The binder, an antibody Fv, covers a patch of helices and adjoining loops on a uracil-DNA glycosylase-like domain-containing protein. Acidic side chains and arginines mingle there with leucine, alanine and proline. All structures and binding effects described here come from computation, and none has been measured.

Target sequence: MLRGFPPVAAADTHTLILGSFPGEASLAATQYYAHPRNQFWRLLGAVLDEPLAELAYDERLRRVLAHGIGVWDVLAACTREGSLDAAIRNASPNDFASLRAHAPKLAKVCFNGKTAGRFAPVIGAAGYATLVLPSSSPANAMLSFDQKLRLWRDILT

Starting design: VH: EVQLVESGGSVVQPGRALRLSCAASGITISKKVMYWVRQAPGKGLEWLGVIFKGDDATYYADSVKGRFTISRDNSKNTLYLQMNSLRIEDTAVYYCAKFGVITDSGGYALDVWGQGTTVTVSS VL: QSVLTQPRSVSGSPGQSVTISCTGTSSNIGGGYYVSWYQQHPGKAPKFMIYDVSKRPSGVPDRFSGSKSGNTASLIISGLQAEDEADYYCSSSASGSLSVFGGGTQLTVL

Predicted complex (target, then binder):
């Protein structure tokens, strides 16, 4: 049984970005989006106009939080061979009701990829604005970086 | 039409302090990530430090940490480098430079540089 | 001093090609971080020439190109012209620091 990470959020967090579950590189490093070819930090850095991908991990988190943005995943636990979302089995979701305790000013939830995006209706029903983003995973070769970035810029709207 | 102009370089004795300025035009300096870089005579480029937009968080190279401080005055659209406890090895041309994101790929670079200001530390 | 190693000098004749190497480690160039290149003429500030290993900003001639293999990035200048005589610096991110520069390469056009 694989287990995910706690949320990265603060009292002034207004926007949360949810992935599905950490990949193998992320679990090994105990860091969100640690795989060197994952575009998360480069996409978010471009959205925020900051060199996130060049920072040490702890500083990336401080910069994201300073912008009122949090990071988490939709799944708390699963079984999986490899790192692909299609291989996820026996999944247990995170407790979304706890979002208010972590970030009482949270108003918007963005979903990094289709697997996480399946939770958009239940999160929207709880009163949050929702946005499903093209996945930052290197497995998403359907869109160019610029095409993904154009959609990712809506994180700030 | 983005332009950065450094000033304040002079000849000073070891142990003294000096403040450099970087006046910006064509951008709002408080909305940009800004760097200081130096080049000793006949040597290569050395990163000194960075100031982030918004909360003005700063980071420094080990060679200057504790002695140099980056700040900005948003009303004057000007970046500063306060250099304390100057040493002979701090002799260099000092540049300010702007961080830029290349949107078609998310690449990073210092896309605009000033012309530099010369600091000479000698007894 | 520099964790990125460049040859001190290279030379070439007008119309020919030269390659300037920039060798790092698995912590920077080899670790999936991108490489930028800067040109500096004597007495002038550096000019941004190559980003993301191989891409050119607007206004940089297409005779400047770049590549990366393993821990080594390369700047390739084809069709050498007299104005290409300058110092060239690579730059890459490193884990735990924002950027590092190579030691620089002096290009002479003979």
């Amino acid at each position: 049984m694989l287990r995910g990470f706690p949320p990265v959020a603060a009292a002034d967090t207004h926007t949360l970005i949810l992935g599905s579950f950490p990949g193998e590189a992320s679990l090994a490093a105990t860091q969100y989006y640690a795989h060197p070819r994952n575009q998360f930090w480069r996409l978010l850095g471009a959205v925020l106009d900051e060199p996130l991908a060049e920072l040490a991990y702890d500083e990336r988190l401080r910069r994201v939080l300073a912008h009122g943005i949090g990071v988490w995943d939709v799944l708390a636990a699963c079984t999986r061979e490899g790192s692909l979302d299609a291989a996820i089995r026996n999944a247990s979701p995170n407790d979304f009701a706890s979002l208010r305790a972590h970030a009482p000013k949270l108003a918007k939830v963005c979903f990094n990829g289709k697997t996480a995006g399946r939770f958009a209706p239940v999160i929207g029903a709880a009163g949050y604005a929702t946005l499903v983003l093209p996945s930052s995973s290197p497995a998403n070769a359907m869109l160019s970086f610029d095409q993904k970035l154009r959609l990712w810029r809506d994180i700030l709207t | 039409e983005v332009q950065l102009v450094e000033s304040g370089g002079s000849v000073v004795q070891p142990g003294r302090a000096l403040r450099l300025s970087c006046a910006a035009s064509g951008i709002t300096i408080s909305k940009k990530v800004m760097y200081w870089v130096r080049q000793a005579p006949g040597k290569g480029l050395e990163w000194l430090g960075v100031i982030f937009k918004g909360d003005d968080a700063t980071y420094y190279a080990d060679s200057v940490k504790g002695r140099f401080t980056i700040s900005r005055d948003n009303s004057k659209n000007t970046l500063y480098l306060q250099m304390n406890s100057l040493r002979i090895e701090d002799t260099a041309v000092y540049y300010c430079a702007k961080f830029g994101v290349i949107t078609d790929s998310g690449g990073y670079a210092l896309d605009v540089w000033g012309q530099g200001t010369t600091v000479t530390v000698s007894s | 001093q520099s964790v990125l190693t460049q040859p001190r000098s290279v030379s070439g004749s007008p119309g020919q090609s030269v390659t300037i190497s920039c060798t790092g480690t698995s912590s920077n160039i080899g670790g999936g971080y991108y490489v930028s290149w800067y040109q500096q003429h004597p007495g002038k500030a550096p000019k941004f020439m190559i980003y993301d290993v191989s891409k050119r900003p607007s206004g940089v001639p297409d005779r400047f190109s770049g590549s990366k293999s393993g821990n080594t990035a390369s700047l390739i200048i084809s069709g050498l012209q007299a104005e290409d005589e300058a110092d060239y610096y690579c730059s890459s991110s490193a884990s735990g620091s924002l950027s590092v520069f190579g030691g620089g390469t002096q290009l002479t056009v003979l």

Binder residues are marked HC (heavy chain) or LC (light chain), and unmarked residues belong to the target. Numbering runs sequentially along each chain. Each variant is built on, and compared with, the baseline, meaning the best design so far.

## Variant 1: HC G106N

HC Gly106, in CDR-H3, only grazes Arg42 and Phe145. With asparagine there, the variant underperforms the starting design in silico. No reliable binding mode emerges, perhaps because the loop needs glycine's small size or backbone freedom.

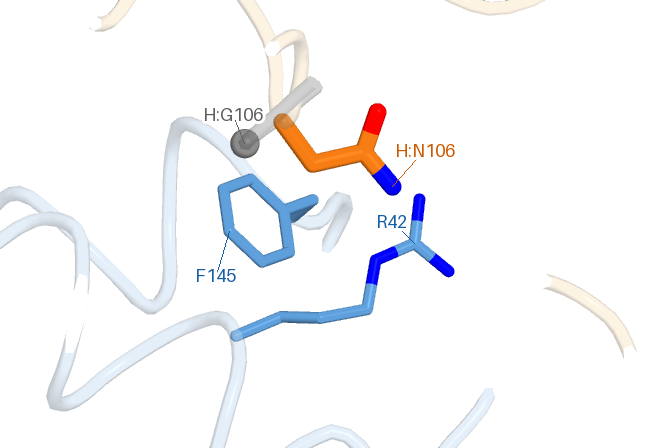
HC G106N beside Arg42 and Phe145, with the old side chain in gray, the new one in orange and target residues in blue. In every panel, a dashed line is a polar contact in that particular model; a bond that most other predictions lack is treated as absent in the text.

## Variant 2: HC F99L

HC Phe99, also in CDR-H3, rests against the target loop of Asp49, Glu50 and Pro51. Leucine is predicted to be harmful, and the complex cannot be modelled with confidence. Although still hydrophobic, leucine lacks the flat ring that probably suits this loop.

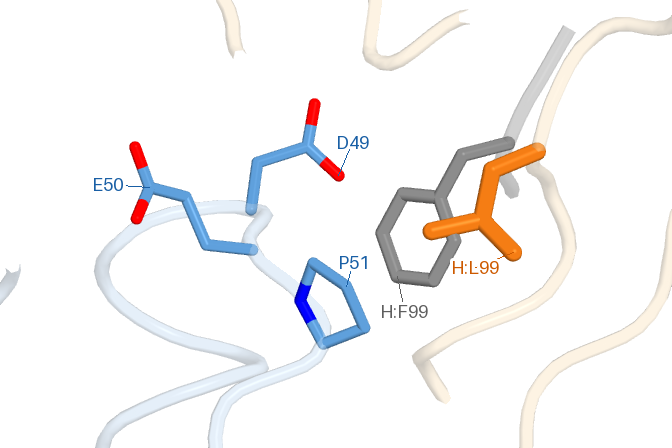
HC F99L with Asp49, Glu50 and Pro51.

## Variant 3: HC G106K

Lysine replaces HC Gly106 at its faint contact with Arg42 and Phe145. The mutation is computed to be strongly unfavorable, and the binder's placement becomes uncertain. Any side chain may crowd this spot, and a positive one could also repel Arg42.

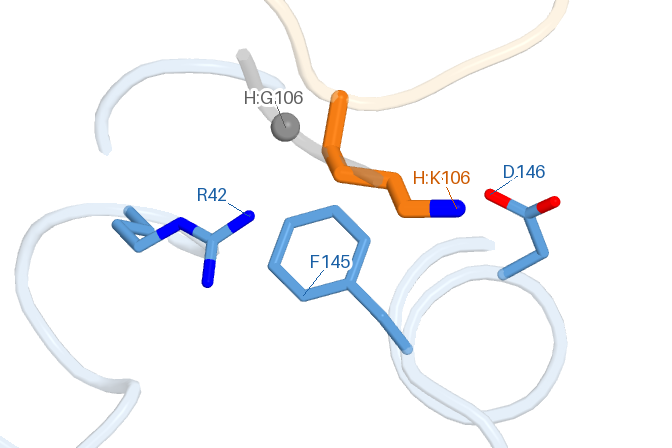
HC G106K near Arg42, Phe145 and Asp146.

## Variant 4: HC G106D and LC L98E

Two acidic residues enter together, one at HC Gly106 by Arg42 and Phe145, the other at LC Leu98, which lies against Glu54 and Leu55 from CDR-L3. The pair underperforms badly in silico and yields no dependable pose. Losing the glycine or setting a carboxylate beside Glu54 could each be costly, but their effects cannot be separated.

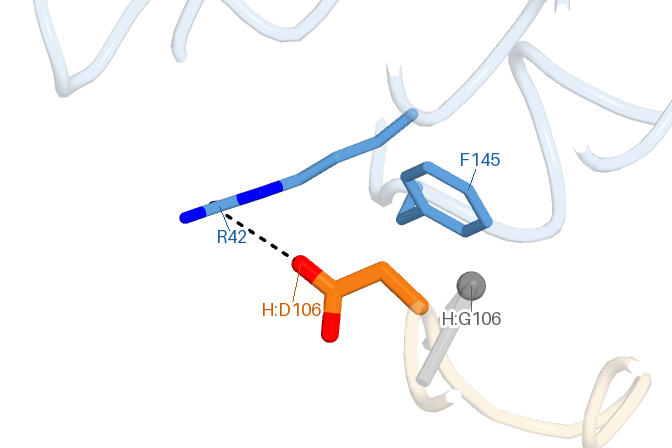
HC G106D with Arg42 and Phe145.

## Variant 5: HC K53Q

HC Lys53, in CDR-H2, hydrogen-bonds to the Leu48 backbone and touches Asp49, Glu50 and His67, while its own backbone bonds to Arg63. Glutamine is predicted to be harmful. The resulting geometry is uncertain, but a neutral amide plausibly complements this acidic loop less well than lysine's positive charge.

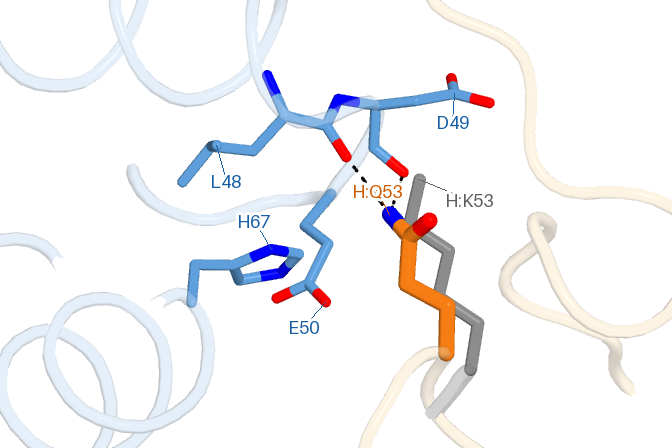
HC K53Q among Leu48, Asp49, Glu50 and His67.

## Variant 6: HC F99Y

This mutation adds a hydroxyl to the HC Phe99 ring that meets Asp49, Glu50 and Pro51. It is computed to be highly unfavorable, leaving no trustworthy model of the complex. Taken with the leucine result, this suggests a snug site that wants a ring but cannot accommodate a polar tip.

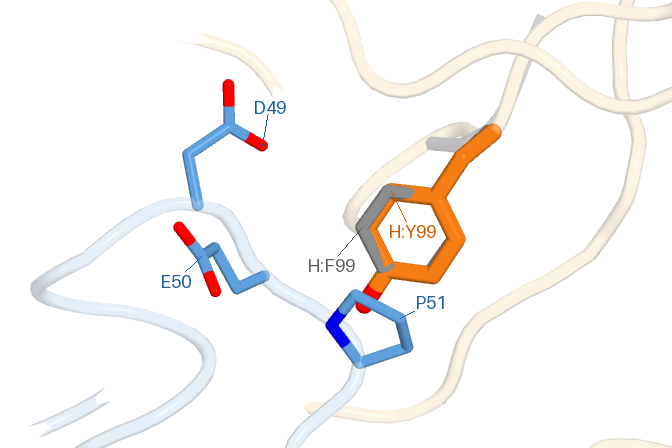
HC F99Y against Asp49, Glu50 and Pro51.

## Variant 7: HC F52W

HC Phe52, in CDR-H2, nestles among Pro51, Leu55 and Arg63. The tryptophan variant underperforms the baseline by a wide margin in silico. Its docking is unresolved, and the double ring may simply be too large for the space.

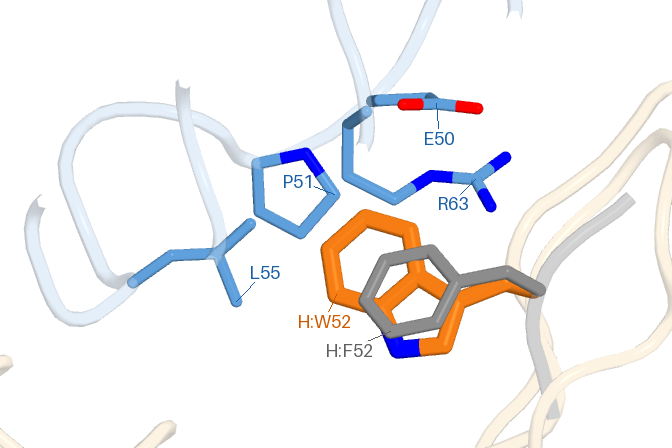
HC F52W with Glu50, Pro51, Leu55 and Arg63.

## Variant 8: LC S99E

LC Ser99, in CDR-L3, forms a hydrogen bond with Glu54. Glutamate here is computed to be unfavorable, and no convincing pose is found. Trading a small hydrogen-bond donor for a longer, negative side chain probably repels Glu54.

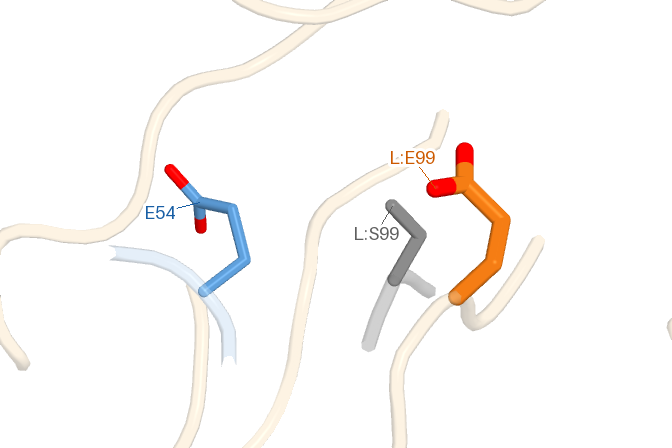
LC S99E next to Glu54.

## Variant 9: HC Y108W

HC Tyr108, in CDR-H3, lies over Pro51, Ala53 and Glu54 and hydrogen-bonds to the backbone of Leu52 and Ala53. Tryptophan is predicted to be harmful. The new contacts are uncertain, but an indole is unlikely to reproduce the backbone bonds that tyrosine makes.

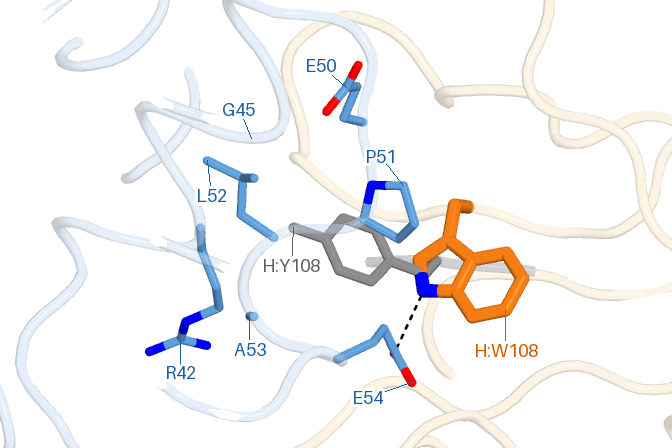
HC Y108W with Arg42, Gly45 and the stretch from Glu50 to Glu54.

## Variant 10: HC Y35F

HC Tyr35, in CDR-H1, makes only light contact with Pro51 and Glu54. Removing its hydroxyl is predicted to be very harmful, and the model loses a well-defined binding mode. Such faint contacts do not explain the size of the effect, though the hydroxyl may serve as a polar partner for Glu54.

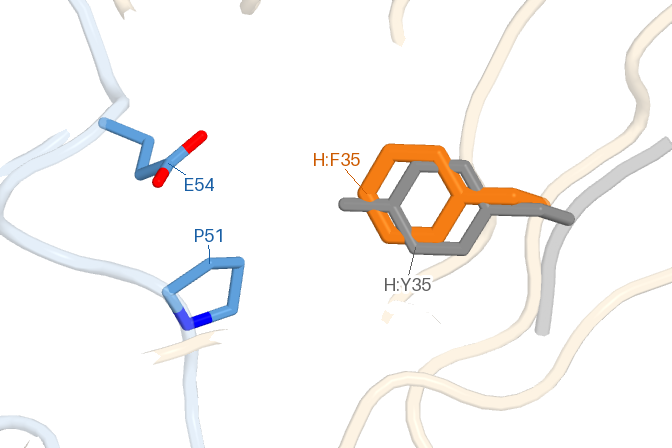
HC Y35F near Pro51 and Glu54.

## Variant 11: LC S93D

LC Ser93, in CDR-L3, touches Glu54 and hydrogen-bonds to it. With aspartate, the variant far outperforms the baseline in silico and takes its place.

LC Asp93 gives up the hydrogen bond but stays against Glu54 and forms a salt bridge with Arg42. Elsewhere, LC Gly96 gains a backbone-to-backbone hydrogen bond with Glu54, and HC Phe52 reaches Glu50. The salt bridge is the likely source of the gain: an acid near Glu54 seems to pay off when it can pair with an arginine.

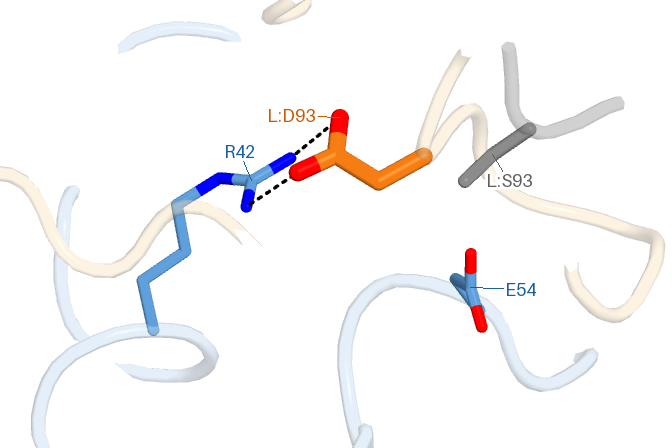
LC S93D with Arg42 and Glu54.

## Variant 12: HC F52E

In the new baseline, HC Phe52 contacts Glu50, Pro51, Leu55 and Arg63. Glutamate is computed to be strongly unfavorable and gives no credible pose. Any attraction to Arg63 is presumably outweighed by losing the ring and putting a charge against Pro51 and Leu55.

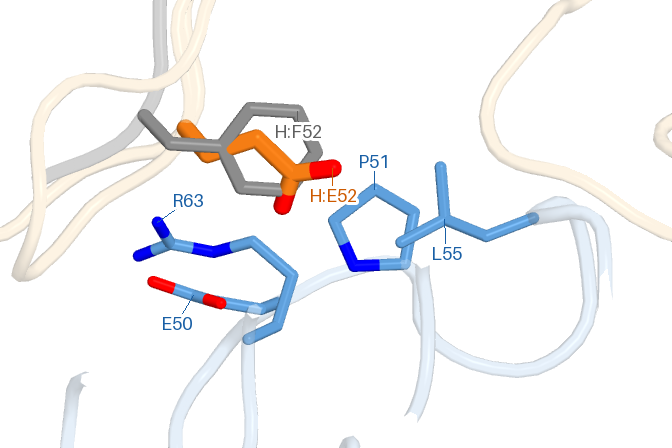
HC F52E laid onto the earlier design's pose, with Glu50, Pro51, Leu55 and Arg63.

## Variant 13: HC Y59L

HC Tyr59, in CDR-H2, leans on Glu59 and hydrogen-bonds to it. Leucine is predicted to be very helpful, and it joins LC S93D in the baseline.

HC Leu59 still touches Glu59 without the hydrogen bond, while HC Phe52 loses its contact with Glu50. These changes do not account for the gain. Possibly the bond is worth little in competition with water, and the smaller side chain fits more easily.

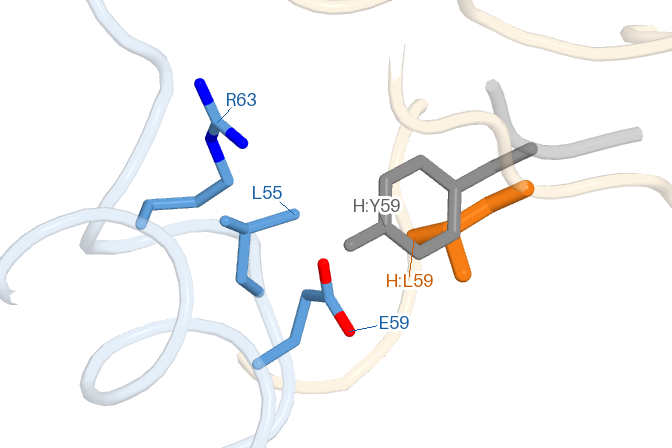
HC Y59L with Leu55, Glu59 and Arg63.

## Variant 14: HC A109I and LC Y34H

HC Ala109, in CDR-H3, has no lasting contact with the target, while LC Tyr34, in CDR-L1, sits against Arg42. Together, isoleucine and histidine at these positions are computed to be favorable, and both are carried forward.

HC Ile109 also stays off the target, LC His34 keeps the Arg42 contact, and a salt bridge between HC Lys32 and Asp49 disappears. The contacts offer no clear explanation. Isoleucine might brace its loop or histidine might fit better, but neither can be credited alone.

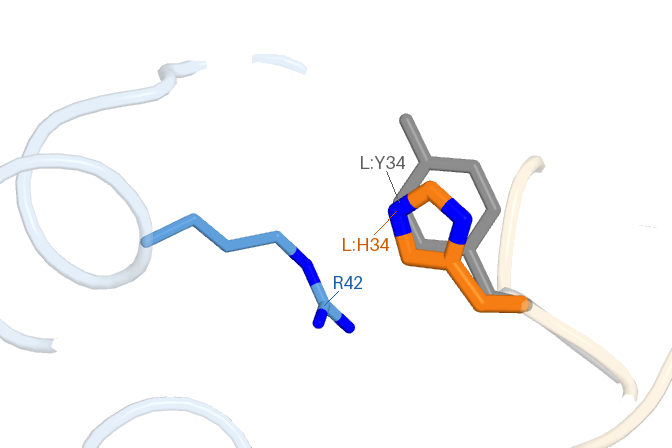
LC Y34H beside Arg42.

## Variant 15: HC F52L and HC K53G

Two neighbors shrink at once. HC Phe52 touches Pro51, Leu55 and Arg63, while HC Lys53 touches Glu50 and His67 and hydrogen-bonds to Leu48 and Arg63. The variant heavily underperforms the baseline in silico.

HC Leu52 retains Pro51 and Arg63 but no longer reaches Leu55, and HC Gly53 keeps only the backbone bond to Arg63. HC Val33 also loses Glu50, and HC Val101 loses Ala46. The thinner interface probably explains the drop, though each mutation's share is unknown.

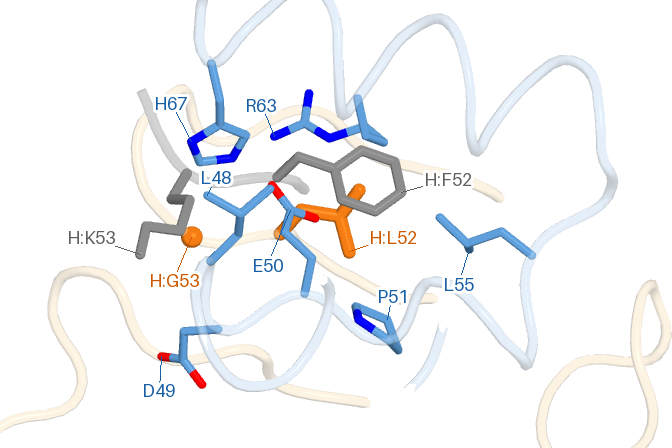
HC F52L and HC K53G with Leu48, Asp49, Glu50, Pro51, Leu55, Arg63 and His67.

## Variant 16: LC S97Y

LC Ser97, in CDR-L3, meets Glu54 through a hydrogen bond between their backbones. Tyrosine is predicted to be harmless but no real help, so the baseline keeps serine. The same bond persists and the ring adds no contact, suggesting that the main chain does the work here.

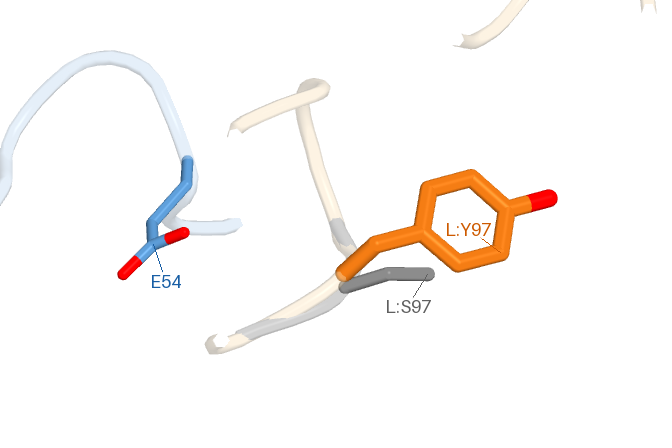
LC S97Y with Glu54.

## Variant 17: HC A57P and HC Y108W

HC Ala57, in CDR-H2, just brushes Arg63. HC Tyr108 still covers Pro51, Ala53 and Glu54 and bonds to the Leu52 and Ala53 backbone. Combining proline and tryptophan at these positions is computed to be highly unfavorable.

HC Pro57 makes no stable contact. HC Trp108 touches Pro51 and Glu54 and hydrogen-bonds to the latter, but loses both backbone bonds. HC Lys53 shifts toward Asp49, giving up Glu50, His67 and its bond to Arg63, which gains a salt bridge with HC Asp56. Tryptophan alone underperforms in variant 9 and probably contributes here, while proline may distort CDR-H2.

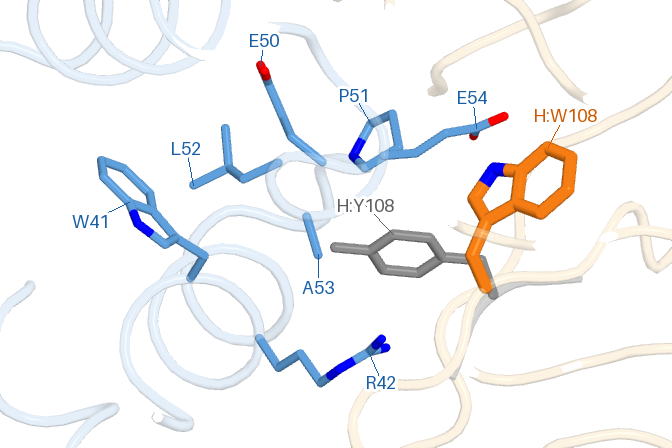
HC Y108W with Trp41, Arg42 and the stretch from Glu50 to Glu54.

## The resulting design

The best design overall is variant 14, carrying HC Y59L, HC A109I, LC Y34H and LC S93D. It greatly outperforms the starting design in silico, and its interface is modelled with confidence.

Final design: VH: EVQLVESGGSVVQPGRALRLSCAASGITISKKVMYWVRQAPGKGLEWLGVIFKGDDATLYADSVKGRFTISRDNSKNTLYLQMNSLRIEDTAVYYCAKFGVITDSGGYILDVWGQGTTVTVSS VL: QSVLTQPRSVSGSPGQSVTISCTGTSSNIGGGYHVSWYQQHPGKAPKFMIYDVSKRPSGVPDRFSGSKSGNTASLIISGLQAEDEADYYCSSDASGSLSVFGGGTQLTVL

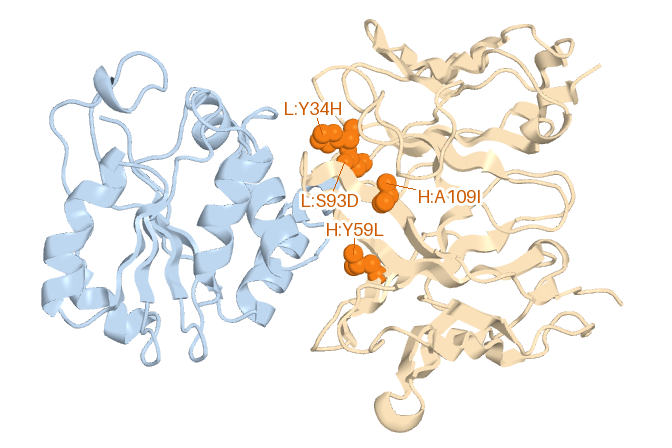
The whole final complex, with the target in pale blue, the binder in pale orange and side chains that differ from the start as orange spheres.

## What this target wants

The predictions favor closely fitted aromatic rings around Pro51: phenylalanine at HC 52 and HC 99, and tyrosine at HC 108 to bond with the target backbone. They also favor lysine at HC 53 beside the acidic loop, glycine at HC 106, whose backbone bonds to Arg42 in the final model, and leucine over tyrosine at HC 59.

Glu54 is a hub for hydrogen bonds, made in the final model by HC Tyr35 and the backbone of LC Gly96, Ser97 and Ser99, with LC Leu98 alongside. Acidic residues suit the modelled interface where they pair with an arginine, as LC Asp93 does with Arg42 and HC Asp55 with Arg63.

The computed results argue against resizing the central rings, removing the HC Tyr35 hydroxyl, adding a side chain at HC 106, neutralizing HC Lys53, or placing glutamate at HC 52 or LC 99.